# Fitting a nanobody to a luciferase-like monooxygenase

The target is a luciferase-like monooxygenase from the bacterium *Saccharopolyspora shandongensis*, or possibly one domain of it. Enzymes of this family typically use a reduced flavin and oxygen to oxidize their substrates. The binder is a nanobody, a single antibody domain that reaches its target mainly through three loops, CDR1, CDR2 and CDR3.

Target sequence: MPRKPVKTALYAPPIGRDVNAWREQLRRLDDSGLTAVSVSDHFLVGRQDPIAALAAIATSTRRLRVMALVLCNDYRHPVITHHAAATIDVLSGGRLDLGLGAGYLAAEYAAAGLPYDEPGQRVDRLAESVEVIKALFTDQPVHHEARPTR

Starting nanobody sequence: QVQLVESGGGLVQAGDSLRVSCAGSGFTFRIIEMGWFRQAPGKEREFVASIFSSGRTNYADSVRGRFTISRDNAESMMYLQMNSLKPEDTAVYYCAAESADRVIFSYRNLFGYWGQGTQVTVSS

Co-folded model of the target and the binder:
């Protein structure tokens, strides 16, 4: 069990030209009973960088869980991913959920100059990255006592 | 539908050995990591051991040197060999897994799938 109560999540509103209105919308969501807001990791279709967005959401909210749903594993070295995640976790007071996936959008790989390997290879890299990131989570905290709330 | 089913629990005496098993089924994606947790009455669930599909292992200090985790990736099986058992090892032992279809971390929750547990009782 752990578990979580009824889980409700929305894609976070995109950061528009009026940042104050965006923050105000986040505050309303924060007070609404919603469990989480999420960002995705796509750069060809006008979406914001997920790391920057998560950090900004974390510091503009108090209650909402902030979720990467999901980062593409191949876009960042796992050490870099962990570094960003650890920072967002501090900024959010422990509200980050880091979703990570193998990647599937061949056009983005091509645009970034990344090889679009076979699905099994991309899953193998994901598995290696998960191992690295989990090790980094356990090695860094001085006193990291997991307290299940759930 | 994904399931994790533990087996092999029982009553043993201090100093004995016991092997518990976990069978995974219904996973359509690779199981990246499997682990064992335990919960004694009135206590919080605690980490025991985990093993990645690569074979890399982690152990809680309280069991290091006495317990050995292993897995069979092809059969989606995981095992915990428990040697030199002590009364303080008495607990319900839970299997947990992280699958490649959806990997979500937090410092508070590292596994997405859980079994229902098997009782291990060590009498003095």
């Amino acid at each position: 069990m752990p578990r979580k109560p009824v889980k409700t999540a929305l894609y976070a509103p995109p950061i528009g030209r009026d940042v104050n209105a965006w923050r105000e919308q986040l505050r309303r969501l924060d007070d609404s009973g919603l469990t989480a807001v999420s960002v995705s990791d796509h750069f060809l279709v006008g979406r914001q960088d997920p790391i920057a967005a998560l950090a900004a959401i974390a510091t503009s909210t108090r209650r909402l869980r902030v979720m990467a749903l999901v980062l593409c594993n191949d876009y960042r070295h796992p050490v870099i991913t962990h570094h960003a995640a650890a920072t967002i976790d501090v900024l959010s007071g422990g509200r980050l959920d880091l979703g990570l996936g193998a990647g599937y959008l061949a056009a983005e790989y091509a645009a970034a100059g990344l090889p679009y390997d076979e699905p099994g290879q991309r899953v193998d890299r994901l598995a290696e990255s998960v191992e690295v990131i989990k090790a980094l989570f356990t090695d860094q905290p001085v006193h990291h006592e997991a307290r299940p709330t759930r | 539908q994904v399931q994790l089913v533990e087996s092999g629990g029982g009553l043993v005496q201090a100093g004995d050995s016991l092997r518990v098993s976990c069978a995974g089924s219904g996973f359509t994606f690779r199981i990246i990591e499997m682990g064992w947790f335990r919960q004694a009455p009135g206590k919080e669930r605690e980490f025991v051991a985990s093993i990645f599909s690569s074979g890399r292992t982690n152990y809680a200090d309280s069991v290091r040197g006495r317990f050995t985790i292993s897995r069979d990736n092809a059969e989606s099986m995981m095992y915990l060999q428990m040697n030199s058992l002590k009364p303080e090892d008495t607990a319900v032992y839970y299997c947990a897994a992280e699958s490649a279809d959806r990997v979500i971390f937090s410092y508070r929750n590292l596994f997405g799938y859980w079994g229902q547990g098997t009782q291990v009782t060590v009498s003095s």

Residues are numbered sequentially along each chain shown, not by an antibody scheme.

The site on the target combines two kinds of surface. One is a helical stretch from about V123 to F137, where greasy residues such as V130 and I133 sit among charged ones such as D124, E131 and K134. The other is the strand segment from L96 to L100, which offers both side chains and exposed backbone. D89 and the first residues of the target chain lie at the margins.

In the starting design, CDR1 places R30 beside V123 and D124, I32 on A127 and V130, and E33 in a salt bridge with K134. CDR2 lays F52 over E131 and K134, with S54 and R56 also holding E131. In CDR3, V103 and F105 pair backbone to backbone with L100 and L98, and the ring of F105 sits among the greasy residues.

Every structure here, and every gain, loss or absence of change, is a computational estimate, not a measurement. Each mutant is compared with the working design, meaning the best one so far, and replaces it only if it is predicted to do better.

## CDR2 and CDR3 across helix and strand

What happens if F52 in CDR2 becomes tyrosine (F52Y) while V103 in CDR3 becomes leucine (V103L)? Together, the substitutions are predicted to be severely damaging, so the working design stays as it is. F52 had covered the target's E131 and K134, while V103 had paired with the backbone of L100 and touched V130. In the mutant, neither new side chain has a placement the model trusts. One adds a polar hydroxyl and the other adds bulk, but nothing here separates their effects.

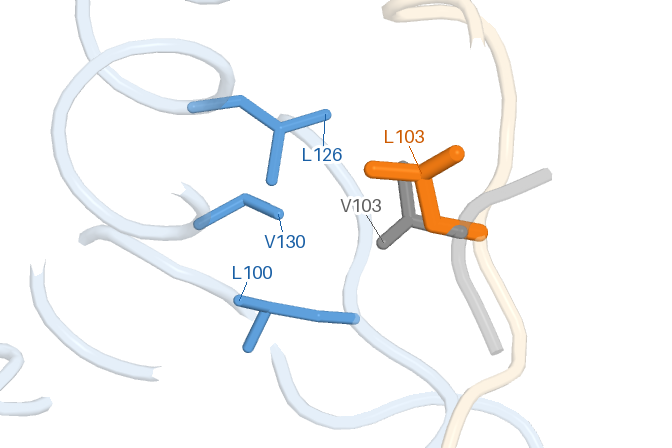
Close-up of V103L near the target's L100, L126 and V130, with the old side chain in gray, the new one in orange and the target's residues in blue. Dashes in these pictures mark polar contacts in a single prediction; a bond that most other predictions lack is treated as absent in the text.

Does the neighboring CDR2 residue, S53, matter if it is trimmed to glycine (S53G)? The substitution is predicted to impair binding, and serine is kept. Yet S53 has no lasting contact with the target, and neither does G53. The mutant even gains a contact between the binder's Y107 and the target's V142. The contacts therefore don't explain the loss; glycine's extra flexibility may unsettle the loop, but that is only a guess.

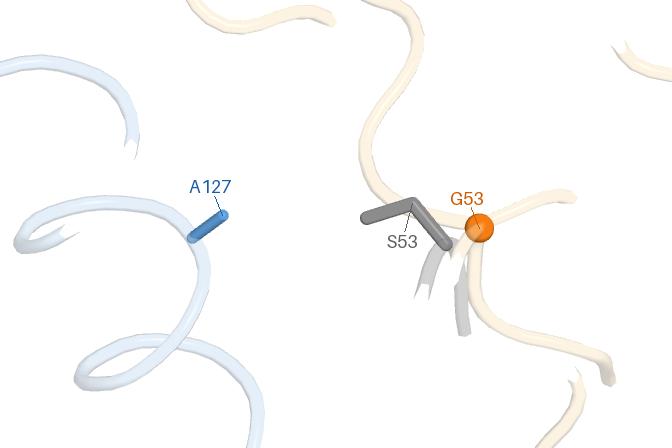
Close-up of S53G, with the target's A127.

Can CDR3 take larger side chains at two places, with A100 changed to methionine (A100M) and V103 to tryptophan (V103W)? This pair is computed to be unfavorable, and the working design is unchanged. M100 does what its size suggests, resting on V123, L126 and A127 where alanine made only slight contact. W103, however, loses the backbone pairing with L100 and the contact with V130, keeping just a glancing touch on G99. The binder shifts, I32 loses A127 and F105 loses K134. The bulk of tryptophan may be hard to fit beside the strand, although the two substitutions were not tested apart.

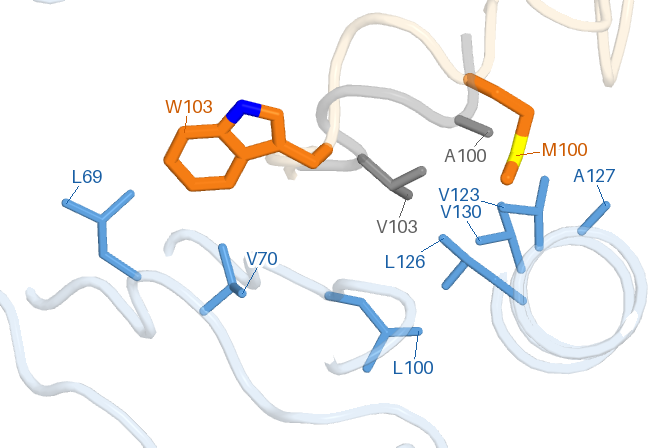
Close-up of V103W and A100M, with the target's L100, V123, L126, A127 and V130 among the residues drawn.

## The charge facing K134, and the CDR3 loop

What if the charge of E33 in CDR1 is reversed, by E33K? The prediction is a large loss, and glutamate remains. E33 forms a salt bridge with the target's K134, whereas K33 has no confidently modelled position. The likely reason is simple: two positive charges repel each other where opposite charges had attracted.

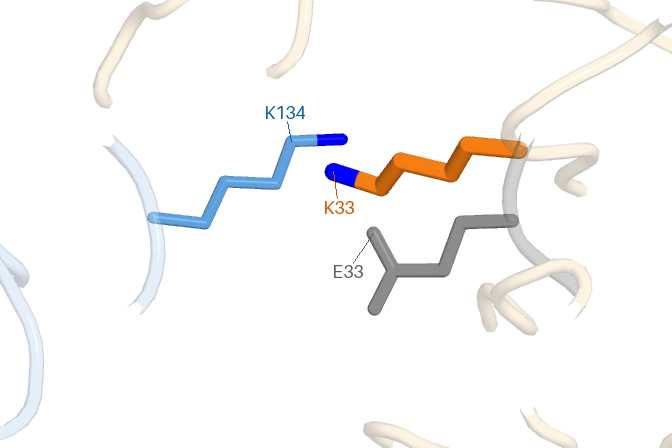
Close-up of E33K, with the target's K134.

Can CDR3 do without the charge of E98 and the bulk of I104, through E98Q and I104A? The double mutant is predicted to be damaging and is not carried forward. Position 98 changes little, since both glutamate and glutamine only graze K134. At position 104, isoleucine had rested on D97, while alanine has just a light touch on L98 and G99, and the binder shifts. Lost side-chain bulk at 104 is a plausible cause, but the paired substitution at 98 keeps that uncertain.

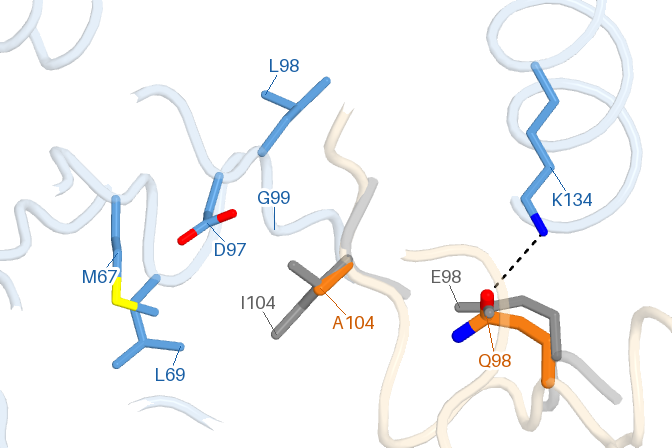
Close-up of I104A and E98Q, with the target's M67, L69, D97, L98, G99 and K134.

R102, also in CDR3, has no lasting contact with the target; could a tyrosine there (R102Y) find one? It does, but the mutant is still predicted to bind less well than the working design, which keeps its arginine. Y102 hydrogen-bonds to the target's K7 and rests against V70. On contacts alone this looks like progress, so they don't explain the result. It is a useful reminder that a new contact need not bring a predicted gain.

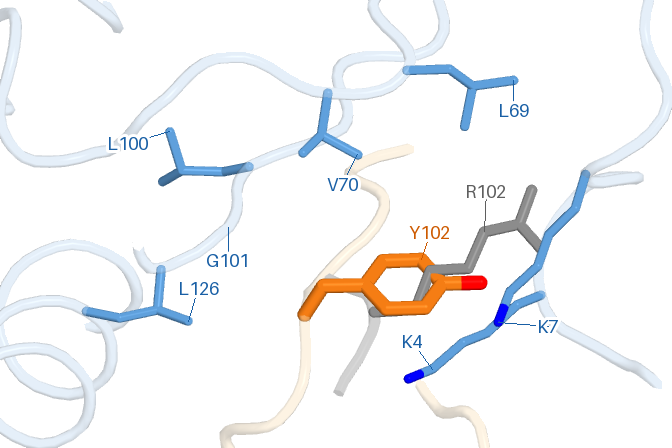
Close-up of R102Y, with the target's K7 and V70 among the residues drawn.

## CDR2 beside E131

How do two milder changes fare together, R56K in CDR2 and V103T in CDR3? They are computed to be unfavorable, and both original residues stay. K56 still lies against E131 but no longer forms the salt bridge that R56 made. T103 keeps both the backbone pairing with L100 and the contact with V130, while the binder as a whole shifts. The visible difference is at position 56, yet the contacts don't prove that it accounts for the loss.

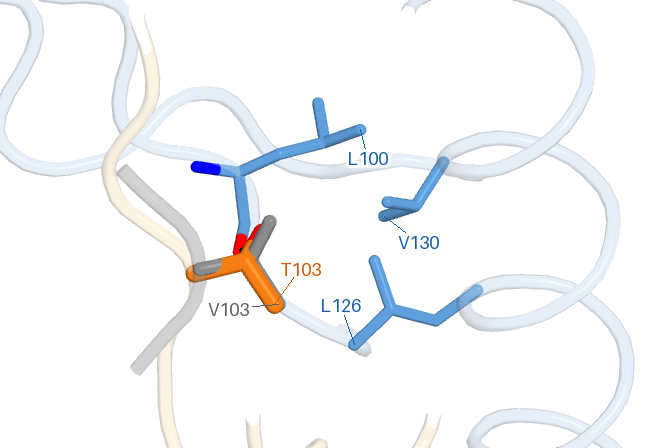
Close-up of V103T, with the target's L100, L126 and V130.

What does a long, positively charged side chain do in place of S54 in CDR2 (S54R)? It is predicted to impair binding, so serine remains. S54 makes a hydrogen bond to E131. R54 gives that up and reaches E128 instead, with both packing and a salt bridge, as the binder shifts. The new charge pair doesn't make up for the change, perhaps because so large a side chain disturbs a fit that suited a small one.

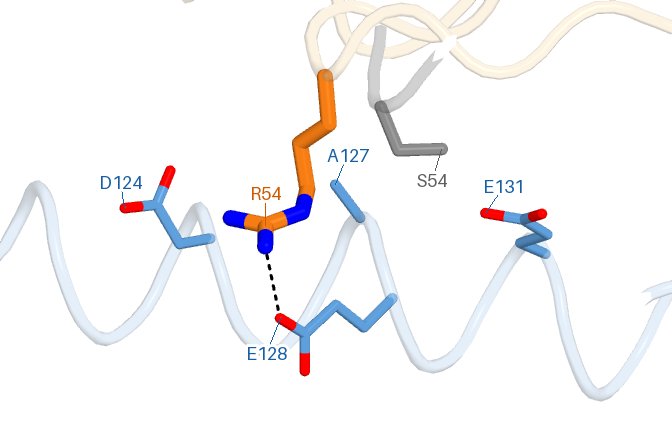
Close-up of S54R, with the target's D124, A127, E128 and E131.

## The aromatic side chains

F105 reaches into the greasiest part of the site from CDR3; how does it respond to a single added hydroxyl, in F105Y? The substitution is predicted to be damaging, and phenylalanine is retained. F105 touches L98, L100, V130, I133, K134 and F137. Y105 keeps the backbone pairing with L98, but of those side-chain contacts only the one with K134 survives. The binder shifts, and R56 loses its salt bridge with E131. A polar hydroxyl is probably a poor match for such greasy surroundings.

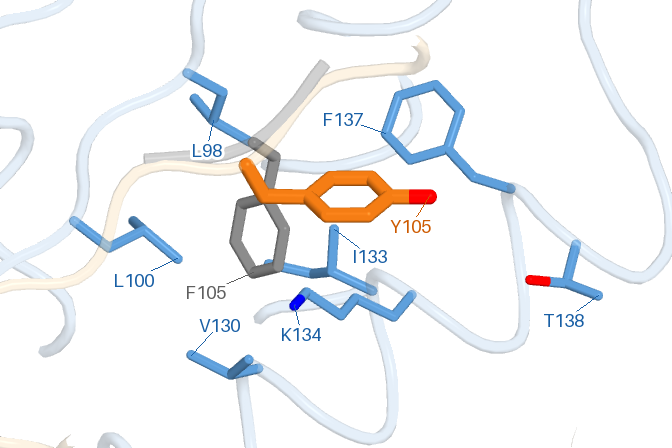
Close-up of F105Y, with the target's L98, L100, V130, I133, K134 and F137 among the residues drawn.

What if F52 in CDR2 loses its ring altogether, becoming serine (F52S)? The predicted effect is strongly damaging, and the working design keeps its phenylalanine. F52 spreads over E131 and K134; S52 has no placement the model is confident in. Serine is small and polar, so it probably can't replace the surface that the ring covers.

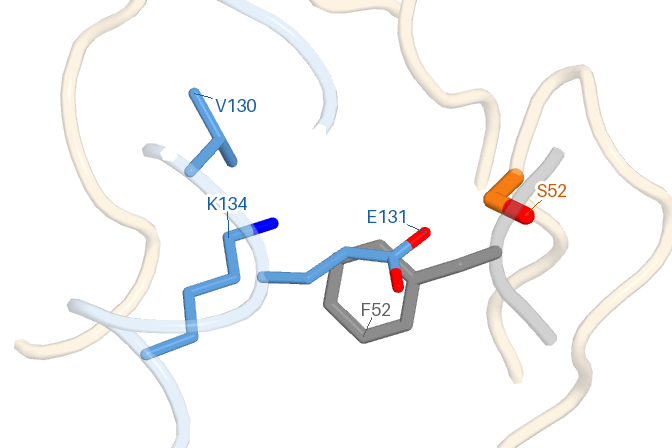
Close-up of F52S, with the target's V130, E131 and K134.

Is the third aromatic residue, Y107 near the end of CDR3, just as particular when it becomes glutamine (Y107Q)? This one is predicted to be tolerated, with binding about the same, and since it offers no gain the tyrosine stays for now. Y107 packs against D89 and F137, while Q107 only brushes D89 and G94. Losing that packing at so little predicted cost suggests that the ring contributes little here.

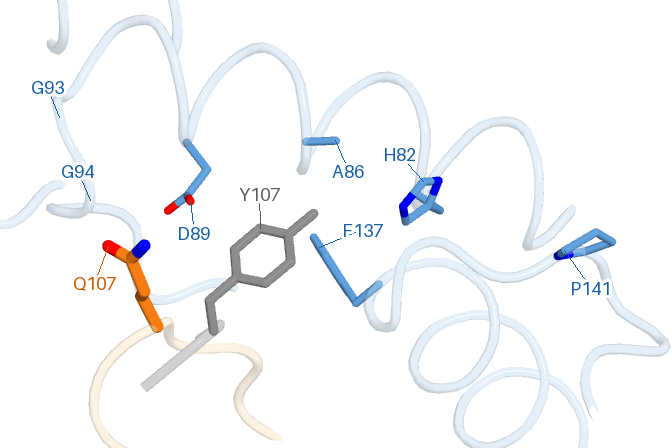
Close-up of Y107Q, with the target's D89, G94 and F137 among the residues drawn.

## CDR1 and CDR2 along the helix

Can R30 in CDR1 be replaced by proline (R30P)? The mutant is predicted to bind less well, and arginine stays. R30 packs on V123 and D124 and forms a salt bridge with D124, whereas P30 has no lasting contact with the target. The binder shifts, and the backbone of L110 loses its hydrogen bond to K134. Proline is short and uncharged, so it probably leaves this part of the helix uncovered.

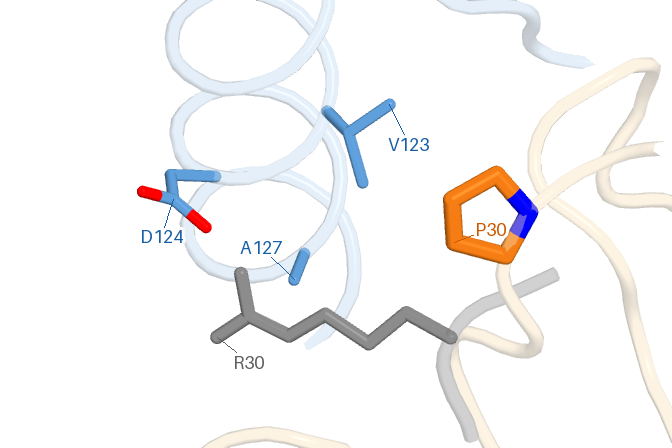
Close-up of R30P, with the target's V123, D124 and A127.

Would a greasy side chain without a ring be enough at position 52, as in F52L? It is computed to be unfavorable, though by less than the serine version, and F52 is kept. L52 still packs on E131 but loses K134, and the binder shifts. Leucine is greasy but lacks the broad face of an aromatic ring, which may be what spans both target residues.

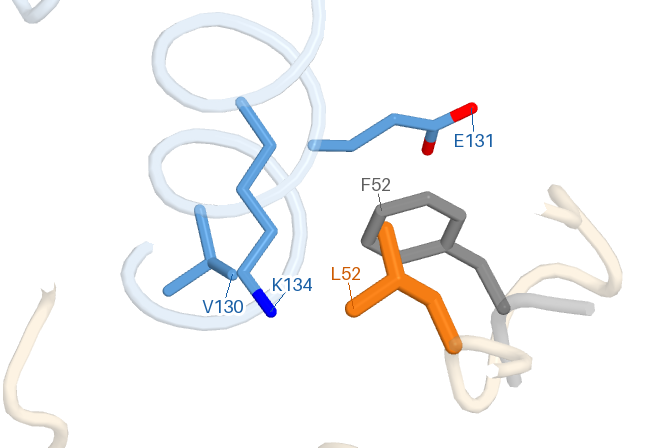
Close-up of F52L, with the target's V130, E131 and K134.

## The end of CDR3 and the middle of CDR1

What does proline do at position 107 (Y107P)? The substitution is predicted to improve binding, and P107 enters the working design. Like the tyrosine before it, P107 packs on D89 and F137. Elsewhere in CDR3, E98 now packs on K134 and V103 on L126. Proline is rigid, so it may help hold the loop in a shape that suits the site.

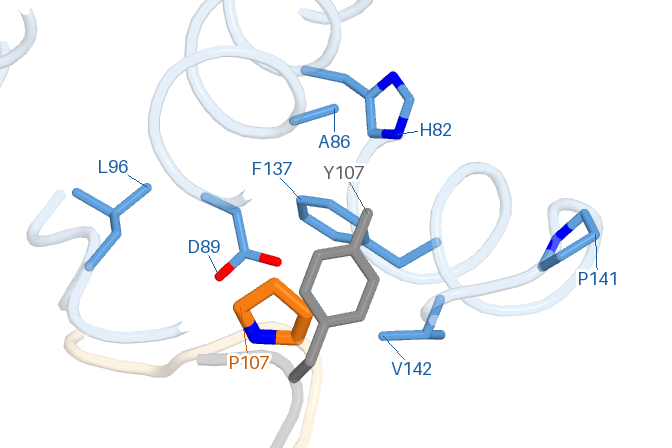
Close-up of Y107P, with the target's D89 and F137 among the residues drawn.

Does proline also suit position 33 in CDR1 (E33P)? It is predicted to be severely damaging, and the working design keeps E33. The salt bridge with K134 disappears, and P33 has no confidently modelled position. As with lysine at this position, the negative charge facing K134 is gone, which is the likeliest reason.

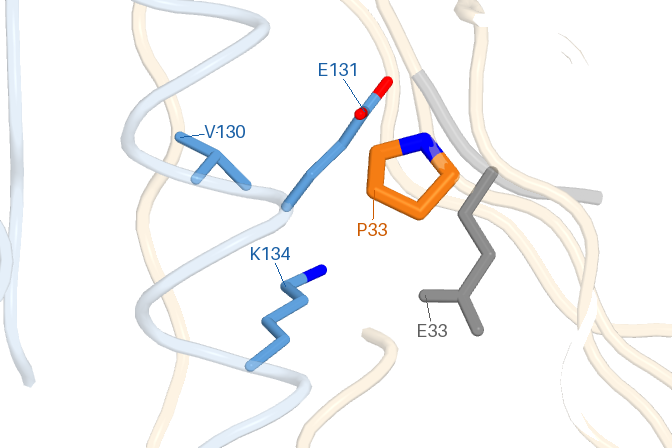
Close-up of E33P, with the target's V130, E131 and K134.

## From D97 to V123

S106 in CDR3 only skims R65, L96 and D97; what does asparagine do there (S106N)? It is predicted to be advantageous, and N106 joins P107 in the working design. The new side chain forms a hydrogen bond to D97. The binder also shifts, bringing R108 onto G94, where its side chain hydrogen-bonds to the backbone, though this places R108 close to the like charge of the target's R65. Asparagine's longer polar side chain probably suits the acidic D97 better than serine's.

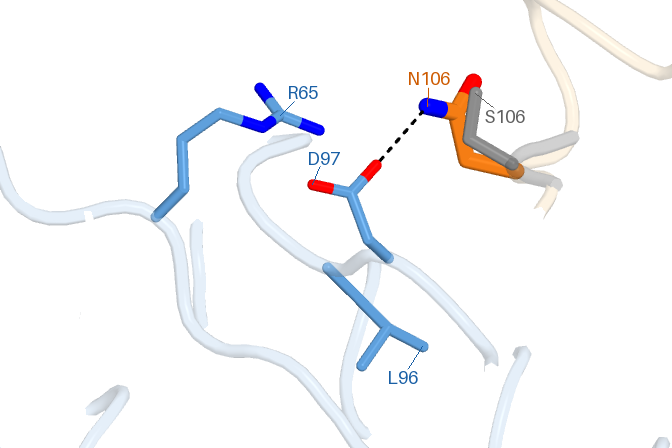
Close-up of S106N, with the target's R65, L96 and D97.

Finally, can the binder give up two positive charges at once, through R30L in CDR1 and R56T in CDR2? The pair is computed to be favorable, and both substitutions are carried forward. In the working design, R30 formed a salt bridge with D124 and packed on A127; L30 packs on V123 instead. R56 had packed on E131 and formed a salt bridge with it, and T56 holds the same residue by a hydrogen bond. Greasy leucine is a natural match for valine, but the trial doesn't show how the gain divides between the two positions.

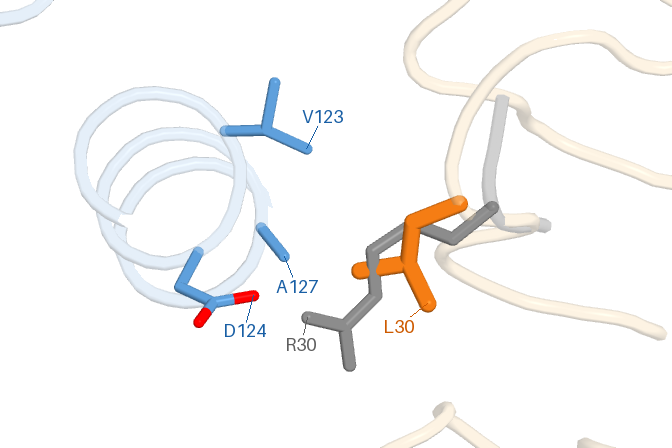
Close-up of R30L, with the target's V123, D124 and A127.

This last mutant is the best design overall, with a large predicted improvement over the start. It carries R30L, R56T, S106N and Y107P.

Final nanobody sequence: QVQLVESGGGLVQAGDSLRVSCAGSGFTFLIIEMGWFRQAPGKEREFVASIFSSGTTNYADSVRGRFTISRDNAESMMYLQMNSLKPEDTAVYYCAAESADRVIFNPRNLFGYWGQGTQVTVSS

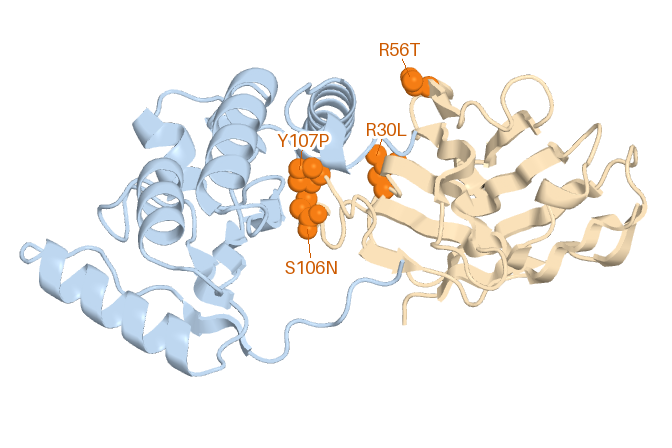
The whole final complex, with the target in pale blue, the binder in pale orange and the side chains that differ from the start as orange spheres.

## What this target wants from a binder

The predictions favor a binder that puts a greasy ring at the center and well-matched polar groups around it. F105 is the core: its ring sits among L98, V130, I133 and F137, and even one added hydroxyl is predicted to hurt. F52 should also stay phenylalanine, since leucine and serine both fall short, serine by much more. Tyrosine there was tried only alongside V103L.

K134 calls for a negative charge. E33 supplies it, and both lysine and proline at that position are predicted to be very costly. In the final model, E98 forms a salt bridge with K134 as well. Near E131, a small hydrogen-bonding residue serves well at position 54, where arginine is predicted to be worse. Position 56 doesn't seem to need its arginine, because threonine is part of a favorable pair.

At position 30, the predictions favor leucine against V123, with the caveat that it arrived together with T56, while proline loses contact altogether. Asparagine at 106 suits D97, and proline at 107 is preferred over tyrosine, with glutamine merely tolerated.

Valine at 103 is the safest choice beside L100, although leucine, tryptophan and threonine were each tested only with a second substitution. The same doubt applies to I104, which was shortened only together with a change at E98. Two cautions remain: S53 and R102 are predicted to be worth keeping despite having no lasting contact with the target in the starting design, and an added contact, like those of Y102 or R54, is no guarantee of a better design.